# Designing a nanobody against a Linum tenue S-protein homolog

A lysine stands on one strand of this target, an S-protein homolog from Linum tenue, carrying a positive charge at the tip of a long, flexible side chain. The surface around it mixes polar residues with valines and leucines.

The target sequence is: MFLACIVIMNDVVKADSRDGIFPTKKMVMIGNALGGNVQLKAHCKSRDDDLGVRVLGPGQEFHFKFWTSMLFTTVFYCSFEWLGSGGLHWYDVYDDNRDF

The binder is a nanobody of 120 residues, whose variable loops are called CDR1, CDR2 and CDR3. Its starting sequence is: QVQLQESGGGLVQPGGSLRLSCAASGLIGSIVAMSWYRQAPGKERELVATTLVDSDNPQYADSVKGRFTISRDNAKNTVSLQMNSLKPEDTAVYYCNLIAENGTNYKEYWGQGTQVTVSS

The two are predicted to dock like this:
């Protein structure tokens, strides 16, 4: 039984324009908070980018940064797999409509 | 350019042992994770054993704990799976999986698979 899930934190990198509409830089952090010393395999991508496959040991994290779309269409999604997961579990880790 | 060569599969009676090997050549980076998967007829591919290179903390599916041992030889870029006390339910095609890092690039490599058949 797993006691935790993946925690996603957005981070806003400051924009330098006072009056313009500029893309916002975002950061998504994905950490392995699974119990039982279980390793987490994550494969994250968007429509245009494939961030590659990562394997995280207990308590390990990775992050990625990106500029948001001016049309609010940016989505990053990841598959997650671990021993006992029964296959891949998909999650939208960032969605402009949800997280901007 | 990157090639994974698997060996060691075959036919064995229940209770027997096999040792699978997977040798990597042509890698342009550092291996960060090594895994074995298997796929039995009519079933989805499942993770059997995995280890991170830097943590030396191998992990195993419950169905194989105590019977299978993953190991590596970093000098030869080889990962092995020692399979003891084999059961008919271990019959499957076994796949080697490596994840390598080159700077900020992470790439996943799969072997072609090797058949293990355990029959009474």
């Amino acid at each position: 039984m797993f006691l935790a899930c993946i925690v996603i934190m957005n981070d806003v990198v400051k924009a330098d324009s006072r009056d313009g509409i500029f893309p916002t830089k975002k950061m998504v952090m994905i950490g392995n908070a699974l119990g039982g010393n279980v390793q987490l395999k994550a494969h994250c991508k968007s429509r245009d980018d494939d961030l590659g496959v990562r394997v995280l040991g207990p308590g390990q994290e990775f992050h990625f940064k990106f500029w948001t779309s001016m049309l609010f269409t940016t989505v990053f999604y990841c598959s997650f797999e671990w021993l006992g997961s029964g296959g891949l579990h998909w999650y939208d880790v960032y969605d402009d409509n949800r997280d901007f | 350019q990157v090639q994974l060569q698997e060996s060691g599969g075959g036919l064995v009676q229940p209770g027997g042992s096999l040792r699978l090997s997977c040798a990597a050549s042509g890698l342009i980076g550092s291996i960060v994770a090594m895994s074995w998967y298997r796929q039995a007829p009519g079933k989805e591919r499942e993770l059997v054993a995995t280890t991170l290179v830097d943590s030396d903390n191998p992990q195993y599916a419950d169905s194989v704990k105590g019977r299978f041992t993953i190991s590596r030889d970093n000098a030869k870029n080889t990962v092995s799976l020692q399979m003891n006390s084999l059961k008919p339910e271990d019959t499957a095609v076994y796949y080697c999986n490596l994840i390598a890092e080159n700077g900020t690039n992470y790439k996943e490599y799969w072997g072609q698979g090797t058949q293990v058949t355990v029959s009474s």

All structures and outcomes here are a structural model's predictions, plausible but untested by experiment. Residues are numbered sequentially along each chain, not by an antibody scheme. Each trial makes replacements in the running best, initially the starting design, and is compared with it.

## Binder loops CDR2 and CDR3

Trial 1 replaces T with V at position 51, in CDR2. Predicted affinity for the target stays about the same. Valine keeps threonine's branched shape while trading a hydroxyl for a methyl group. The model cannot place either design reliably on the target, so there are no contacts to compare, and the starting design remains the running best.

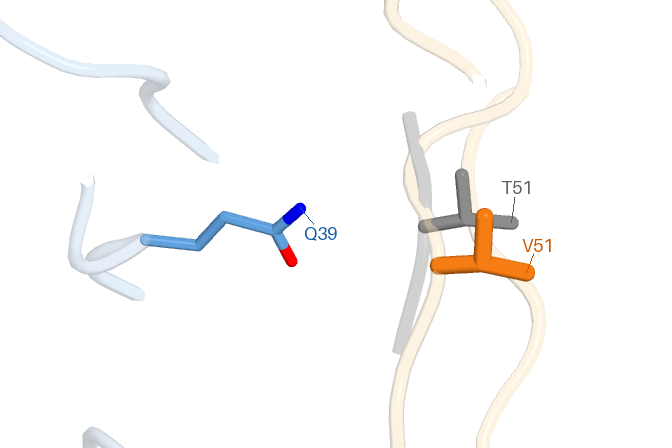
T to V at position 51 is shown with target Q39, with the old side chain gray, the new one orange and target residues blue. Dashes in these pictures mark polar contacts in a single prediction; only those that persist from model to model count as bonds in the text.

In trial 2, with N to Y at position 97 in CDR3, the predicted interaction is undermined. A small amide becomes a large aromatic ring, but the binder still has no dependable placement, so contacts cannot explain the decline. N97 stays.

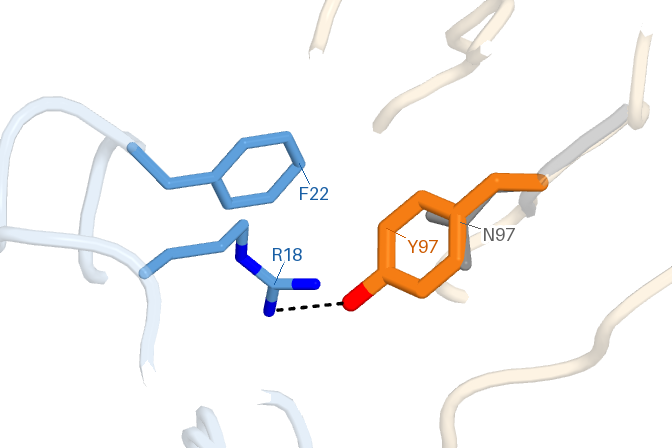
N to Y at position 97 is shown with target R18 and F22, the old binder laid onto the new pose.

Once trial 3 makes T to R at position 51 and Y to H at position 106, the predicted interaction is greatly strengthened. The binder now takes up a defined position. In CDR3, its H106 rests against target G52 and R54, hydrogen-bonds to R54, and forms a backbone-to-backbone hydrogen bond with V53, the kind that joins neighbouring strands. Binder R51 only grazes target Q39. These contacts suggest a larger role for the histidine, but neither replacement is tested alone. Both are carried forward in the new running best.

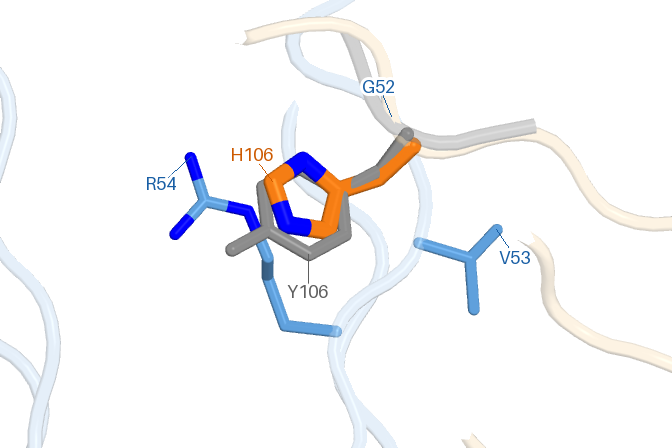
Y to H at position 106 is shown with target G52, V53 and R54.

## Around target Q39 and K41

The trial 4 variant carries T to D at position 50 and L to R at position 52, and its modelled engagement with the target fades sharply. In the running best, both CDR2 residues meet target Q39: T50 hydrogen-bonds to it, while L52 makes a backbone hydrogen bond to it and lies against both it and target V55. The variant has no reliable placement. Two charged groups may be costly to bury against this uncharged patch, and neither is kept.

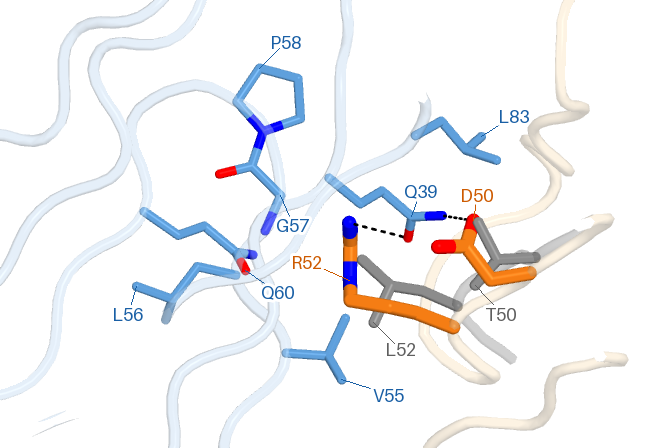
T to D at position 50 and L to R at position 52 are shown with target residues including Q39, V55 and L83.

Trial 5 introduces R to Y at position 51 and E to Y at position 108, which greatly decreases predicted affinity. Binder R51 has little contact to lose, whereas E108, in CDR3, forms a salt bridge with target K41 and leans on target V53. With the two tyrosines, the model no longer settles on a complex. Removing the charge that pairs with the lysine is a plausible cause, though position 51 may contribute. The pair is dropped.

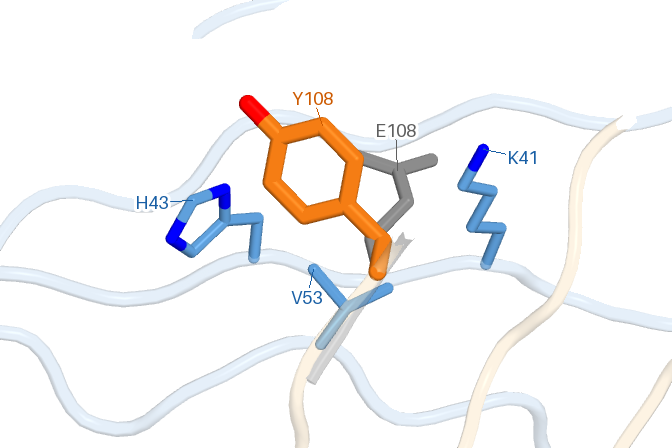
E to Y at position 108 is shown with target K41, H43 and V53, the variant laid onto the earlier pose.

For trial 6, R to F at position 51 with I to W at position 99, the direction of predicted binding is steeply downward. Beforehand, binder R51 brushes target Q39, and I99 in CDR3 sits against target V53. Afterwards the binder's position is uncertain. Tryptophan may be too bulky for the space beside that valine, although its effect cannot be separated from the phenylalanine's. The running best stands.

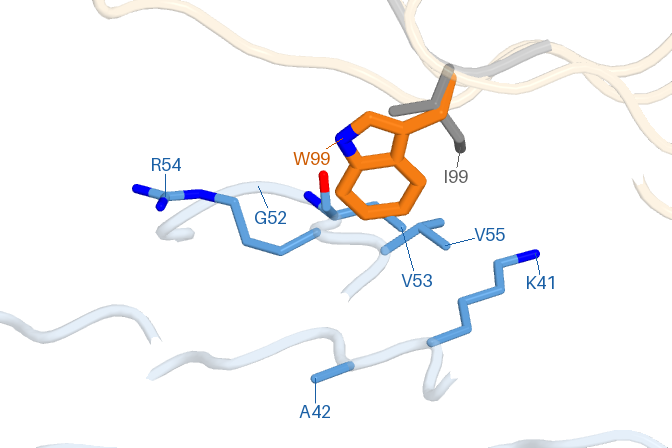
I to W at position 99 is shown with target residues including K41, V53 and V55, the variant laid onto the earlier pose.

Trial 7 makes E to D at position 108. Predicted affinity worsens. Aspartate preserves both the salt bridge to target K41 and the contact with V53. Elsewhere, binder N97 and I99 gain contacts with target K41, and binder N105 with target L51, but binder L52 loses its backbone hydrogen bond to target Q39 and H106 leaves target G52. Reaching the lysine with a shorter side chain may pull the rest of the interface out of line. E108 stays.

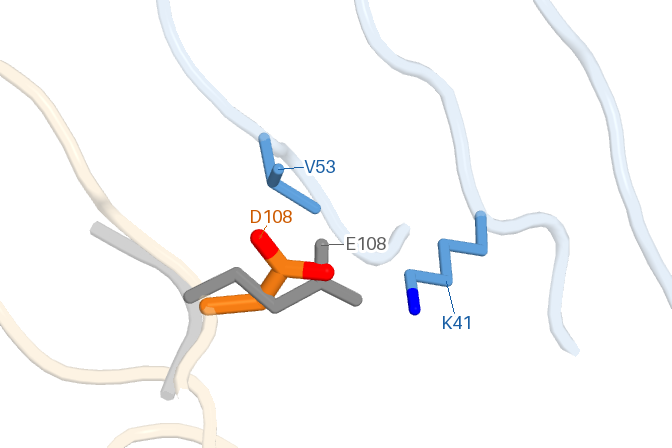
E to D at position 108 is shown with target K41 and V53.

In trial 8, owing to T to S at position 50 and N to S at position 57, the modelled interaction is weakened. Both lie in CDR2. S50 still hydrogen-bonds to target Q39, and S57 skims Q39 alone where the asparagine also skims target N37. Binder L52 again loses its backbone hydrogen bond to Q39, so the smaller side chains may support the loop less well. Neither is kept.

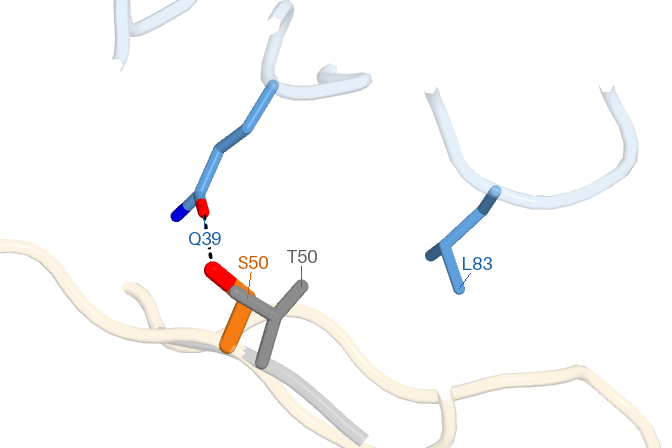
T to S at position 50 is shown with target Q39 and L83.

Once trial 9 makes L to W at position 52 and Q to N at position 59, the predicted interaction is severely undermined. Binder Q59, in CDR2, hydrogen-bonds to the target backbone at N37 and Q39 and nestles against V38, Q39 and L83. Asparagine may be too short to do the same, while tryptophan may crowd the place that binder L52 fills beside target Q39 and V55. The variant yields no trustworthy complex in which to check either idea, and it is set aside.

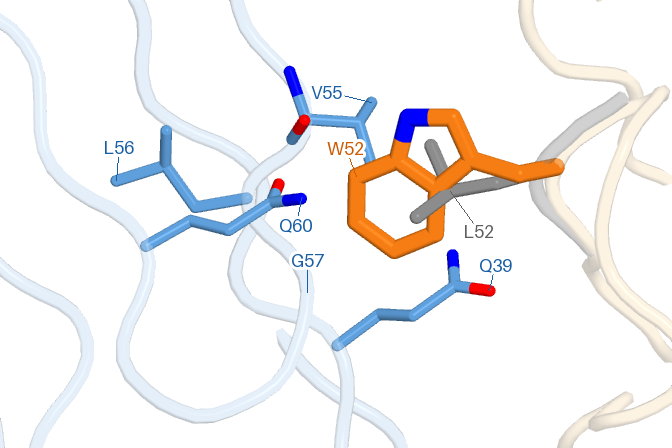
L to W at position 52 is shown with target residues including Q39, V55 and L56, the variant laid onto the earlier pose.

## The margins of the CDR3 contact

The trial 10 variant has N to R at position 105, and its engagement with the target is predicted to fade. Neither side chain holds a steady contact with the target. The neighbouring binder H106, however, loses its contact with target G52 and its hydrogen bond to R54. A residue can apparently matter through the way it positions its neighbour. N105 is retained.

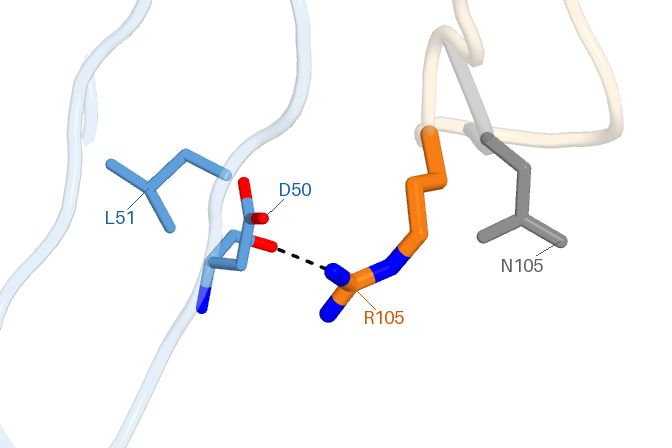
N to R at position 105 is shown with target D50 and L51.

Introducing N to Q at position 97 in trial 11 greatly decreases predicted affinity. Either amide only just reaches target K41, so the local contact does not explain the drop. Farther away, binder T104 gains a backbone hydrogen bond to target R54, but H106 loses its hydrogen bond to that arginine and its contact with target G52, and binder Q59 parts from target L83. One extra methylene seems enough to shift the fit. N97 stays.

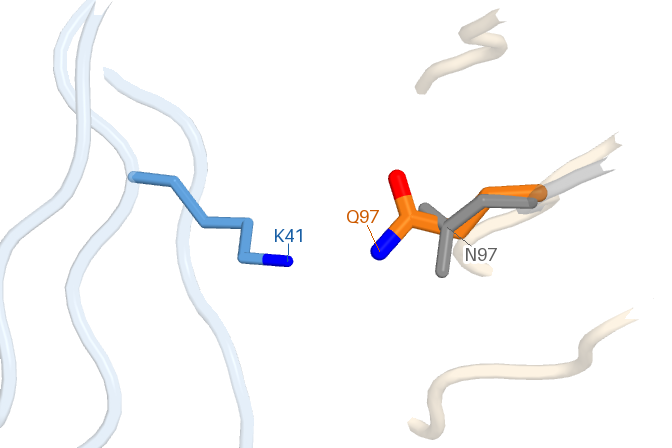
N to Q at position 97 is shown with target K41.

## Target V53, V55 and their surroundings

For trial 12, A to L at position 33 with I to V at position 99, predicted binding moves downward. In CDR1, L33 touches target V55 as the alanine does, while binder position 99 switches from target V53 to V55. Binder N97 gains a hydrogen bond to target K41. However, binder T50 and L52 lose their hydrogen bonds to target Q39, and L52 also comes off V55. Crowding around that valine may displace CDR2. The running best is unchanged.

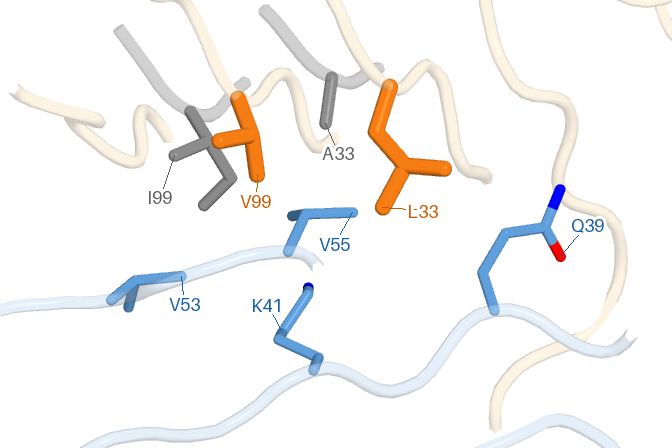
A to L at position 33 and I to V at position 99 are shown with target Q39, K41, V53 and V55.

Trial 13 makes T to H at position 50 and Q to V at position 59. Predicted affinity worsens greatly, and no clear binding position remains. Histidine puts a ring where binder T50 hydrogen-bonds to target Q39. Valine lacks both the reach and the amide of binder Q59, which bonds to the target backbone at N37 and Q39. Either could account for the loss, and both are dropped.

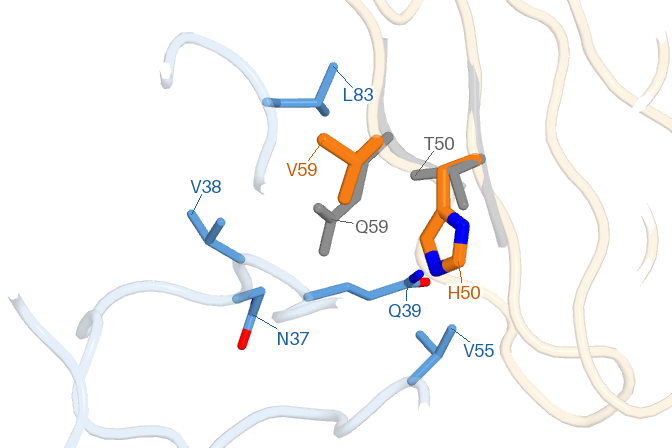
T to H at position 50 and Q to V at position 59 are shown with target N37, V38, Q39, V55 and L83, the variant laid onto the earlier pose.

In trial 14, with L to Y at position 52 and E to P at position 108, the expected interaction is badly undermined. Tyrosine brings a large ring to the leucine's place against target Q39 and V55. Proline cannot form the salt bridge to target K41, and it also constrains the backbone. The model cannot position this variant with confidence, so these reasons remain inferences. Neither replacement is kept.

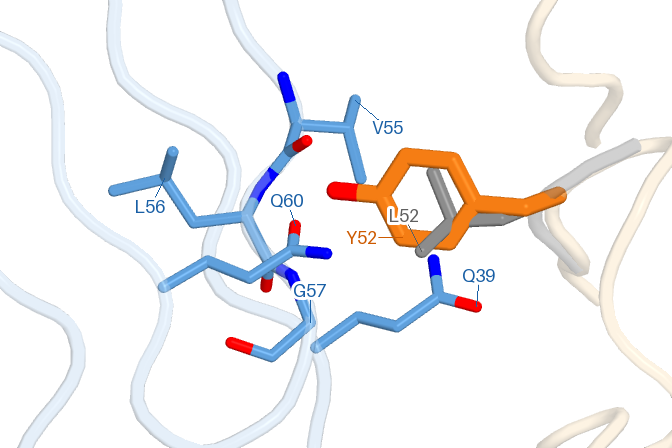
L to Y at position 52 is shown with target residues including Q39, V55 and L56, the variant laid onto the earlier pose.

Once trial 15 makes L to V at position 52 and N to H at position 97, the predicted interaction is much weaker, and the complex is again ill defined. Valine may be too short to cover target Q39 and V55 as leucine does. Histidine enlarges the binder residue next to target K41, where tyrosine and glutamine each fare poorly alone. The running best stands.

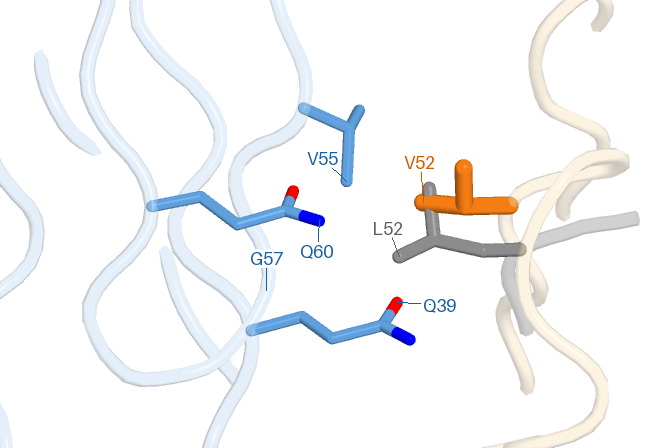
L to V at position 52 is shown with target Q39, V55, G57 and Q60.

The trial 16 variant combines A to M at position 33 with N to Y at position 57, and its modelled engagement falls steeply. Binder A33 sits against target V55, and N57 lightly touches target N37 and Q39. With both enlarged, the binder finds no reliable position, perhaps because one or both sites lack room. The pair is discarded.

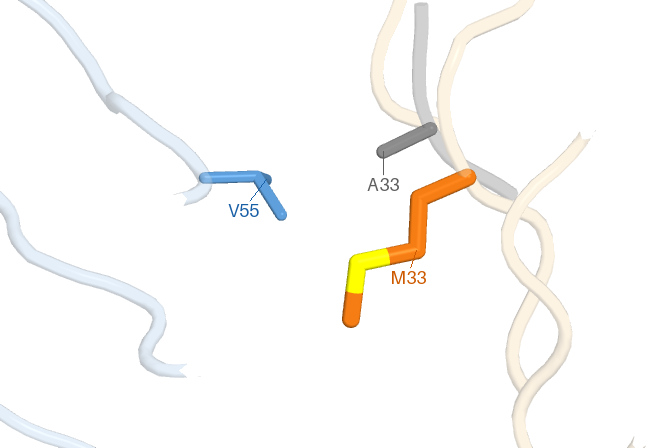
A to M at position 33 is shown with target V55.

Introducing I to V at position 99 by itself, in trial 17, increases predicted affinity. V99 touches both target V53 and V55, where isoleucine meets only V53, and binder N97 gains a hydrogen bond to target K41. The smaller side chain may let CDR3 seat more snugly, even though binder Q59 loses packing against target Q39 and L83, and H106 loses its hydrogen bond to target R54. V99 joins the running best. Since trial 12 differs from this variant only by L33, the decline there points to that leucine.

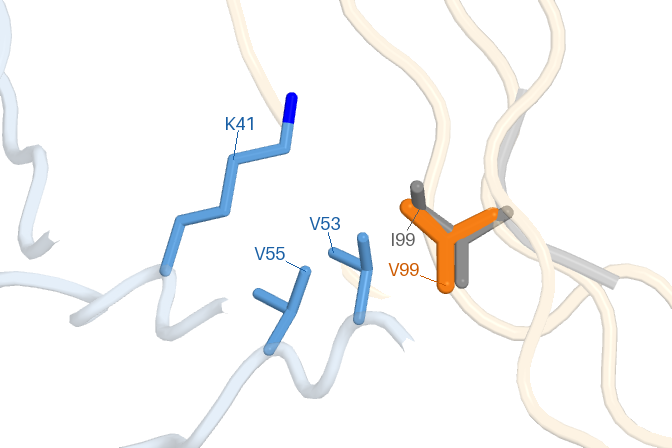
I to V at position 99 is shown with target K41, V53 and V55.

For trial 18, T to L at position 50 with L to I at position 52, the direction of predicted binding is upward. Both positions give up their hydrogen bonds to target Q39. L50 instead lies against target V55 and L83, while I52 keeps contact with Q39 and V55 and adds target L56. Binder S35 gains a hydrogen bond to target K41, and binder L47 meets target E81 and W82, although V99 leaves target V55 and H106 leaves target G52. Covering nonpolar surface seems to outweigh the lost bonds. Neither replacement can be credited alone, and both are carried forward.

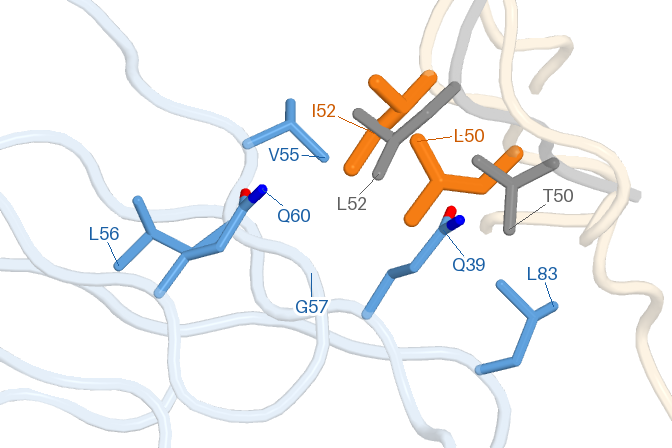
T to L at position 50 and L to I at position 52 are shown with target residues including Q39, V55, L56 and L83.

## The whole interface

The best design overall comes from trial 18 and carries L50, R51, I52, V99 and H106. It is predicted to bind far better than the start, through an interface that the model places with confidence.

Its sequence is: QVQLQESGGGLVQPGGSLRLSCAASGLIGSIVAMSWYRQAPGKERELVALRIVDSDNPQYADSVKGRFTISRDNAKNTVSLQMNSLKPEDTAVYYCNLVAENGTNHKEYWGQGTQVTVSS

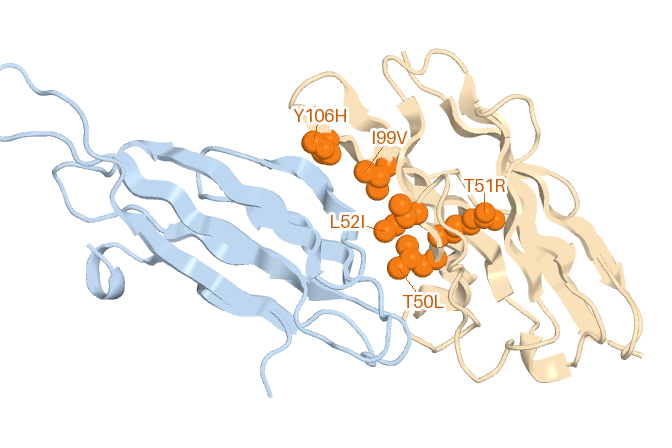
The final complex is shown with the target pale blue, the binder pale orange and the side chains that differ from the start as orange spheres.

The predictions favor a binder that surrounds target K41 with polar partners. Binder E108 supplies the salt bridge, with glutamate preferred to aspartate, while S35, N97 and framework Y37 add hydrogen bonds. Y37 also bonds to target E81.

Beside this cluster, the predictions favor aliphatic side chains of closely matched size. Target V55 is covered by the binder's small A33 and medium-sized L50 and I52, target V53 by the compact V99, and target L83 by L50 and framework L47. Further hydrogen bonds come from binder N57 and Q59 to target N37 and Q39, and from binder H106 to target V53 and R54. Binder R51 arrives together with H106, and its own contribution is unresolved.

The predictions disfavor enlarging binder positions 33 and 97, shortening E108, and placing arginine at 105. On the less certain evidence of paired replacements, they also disfavor charges at 50 and 52, aromatic rings at 52 and 99, a shorter side chain at 59, and loss of the negative charge at 108.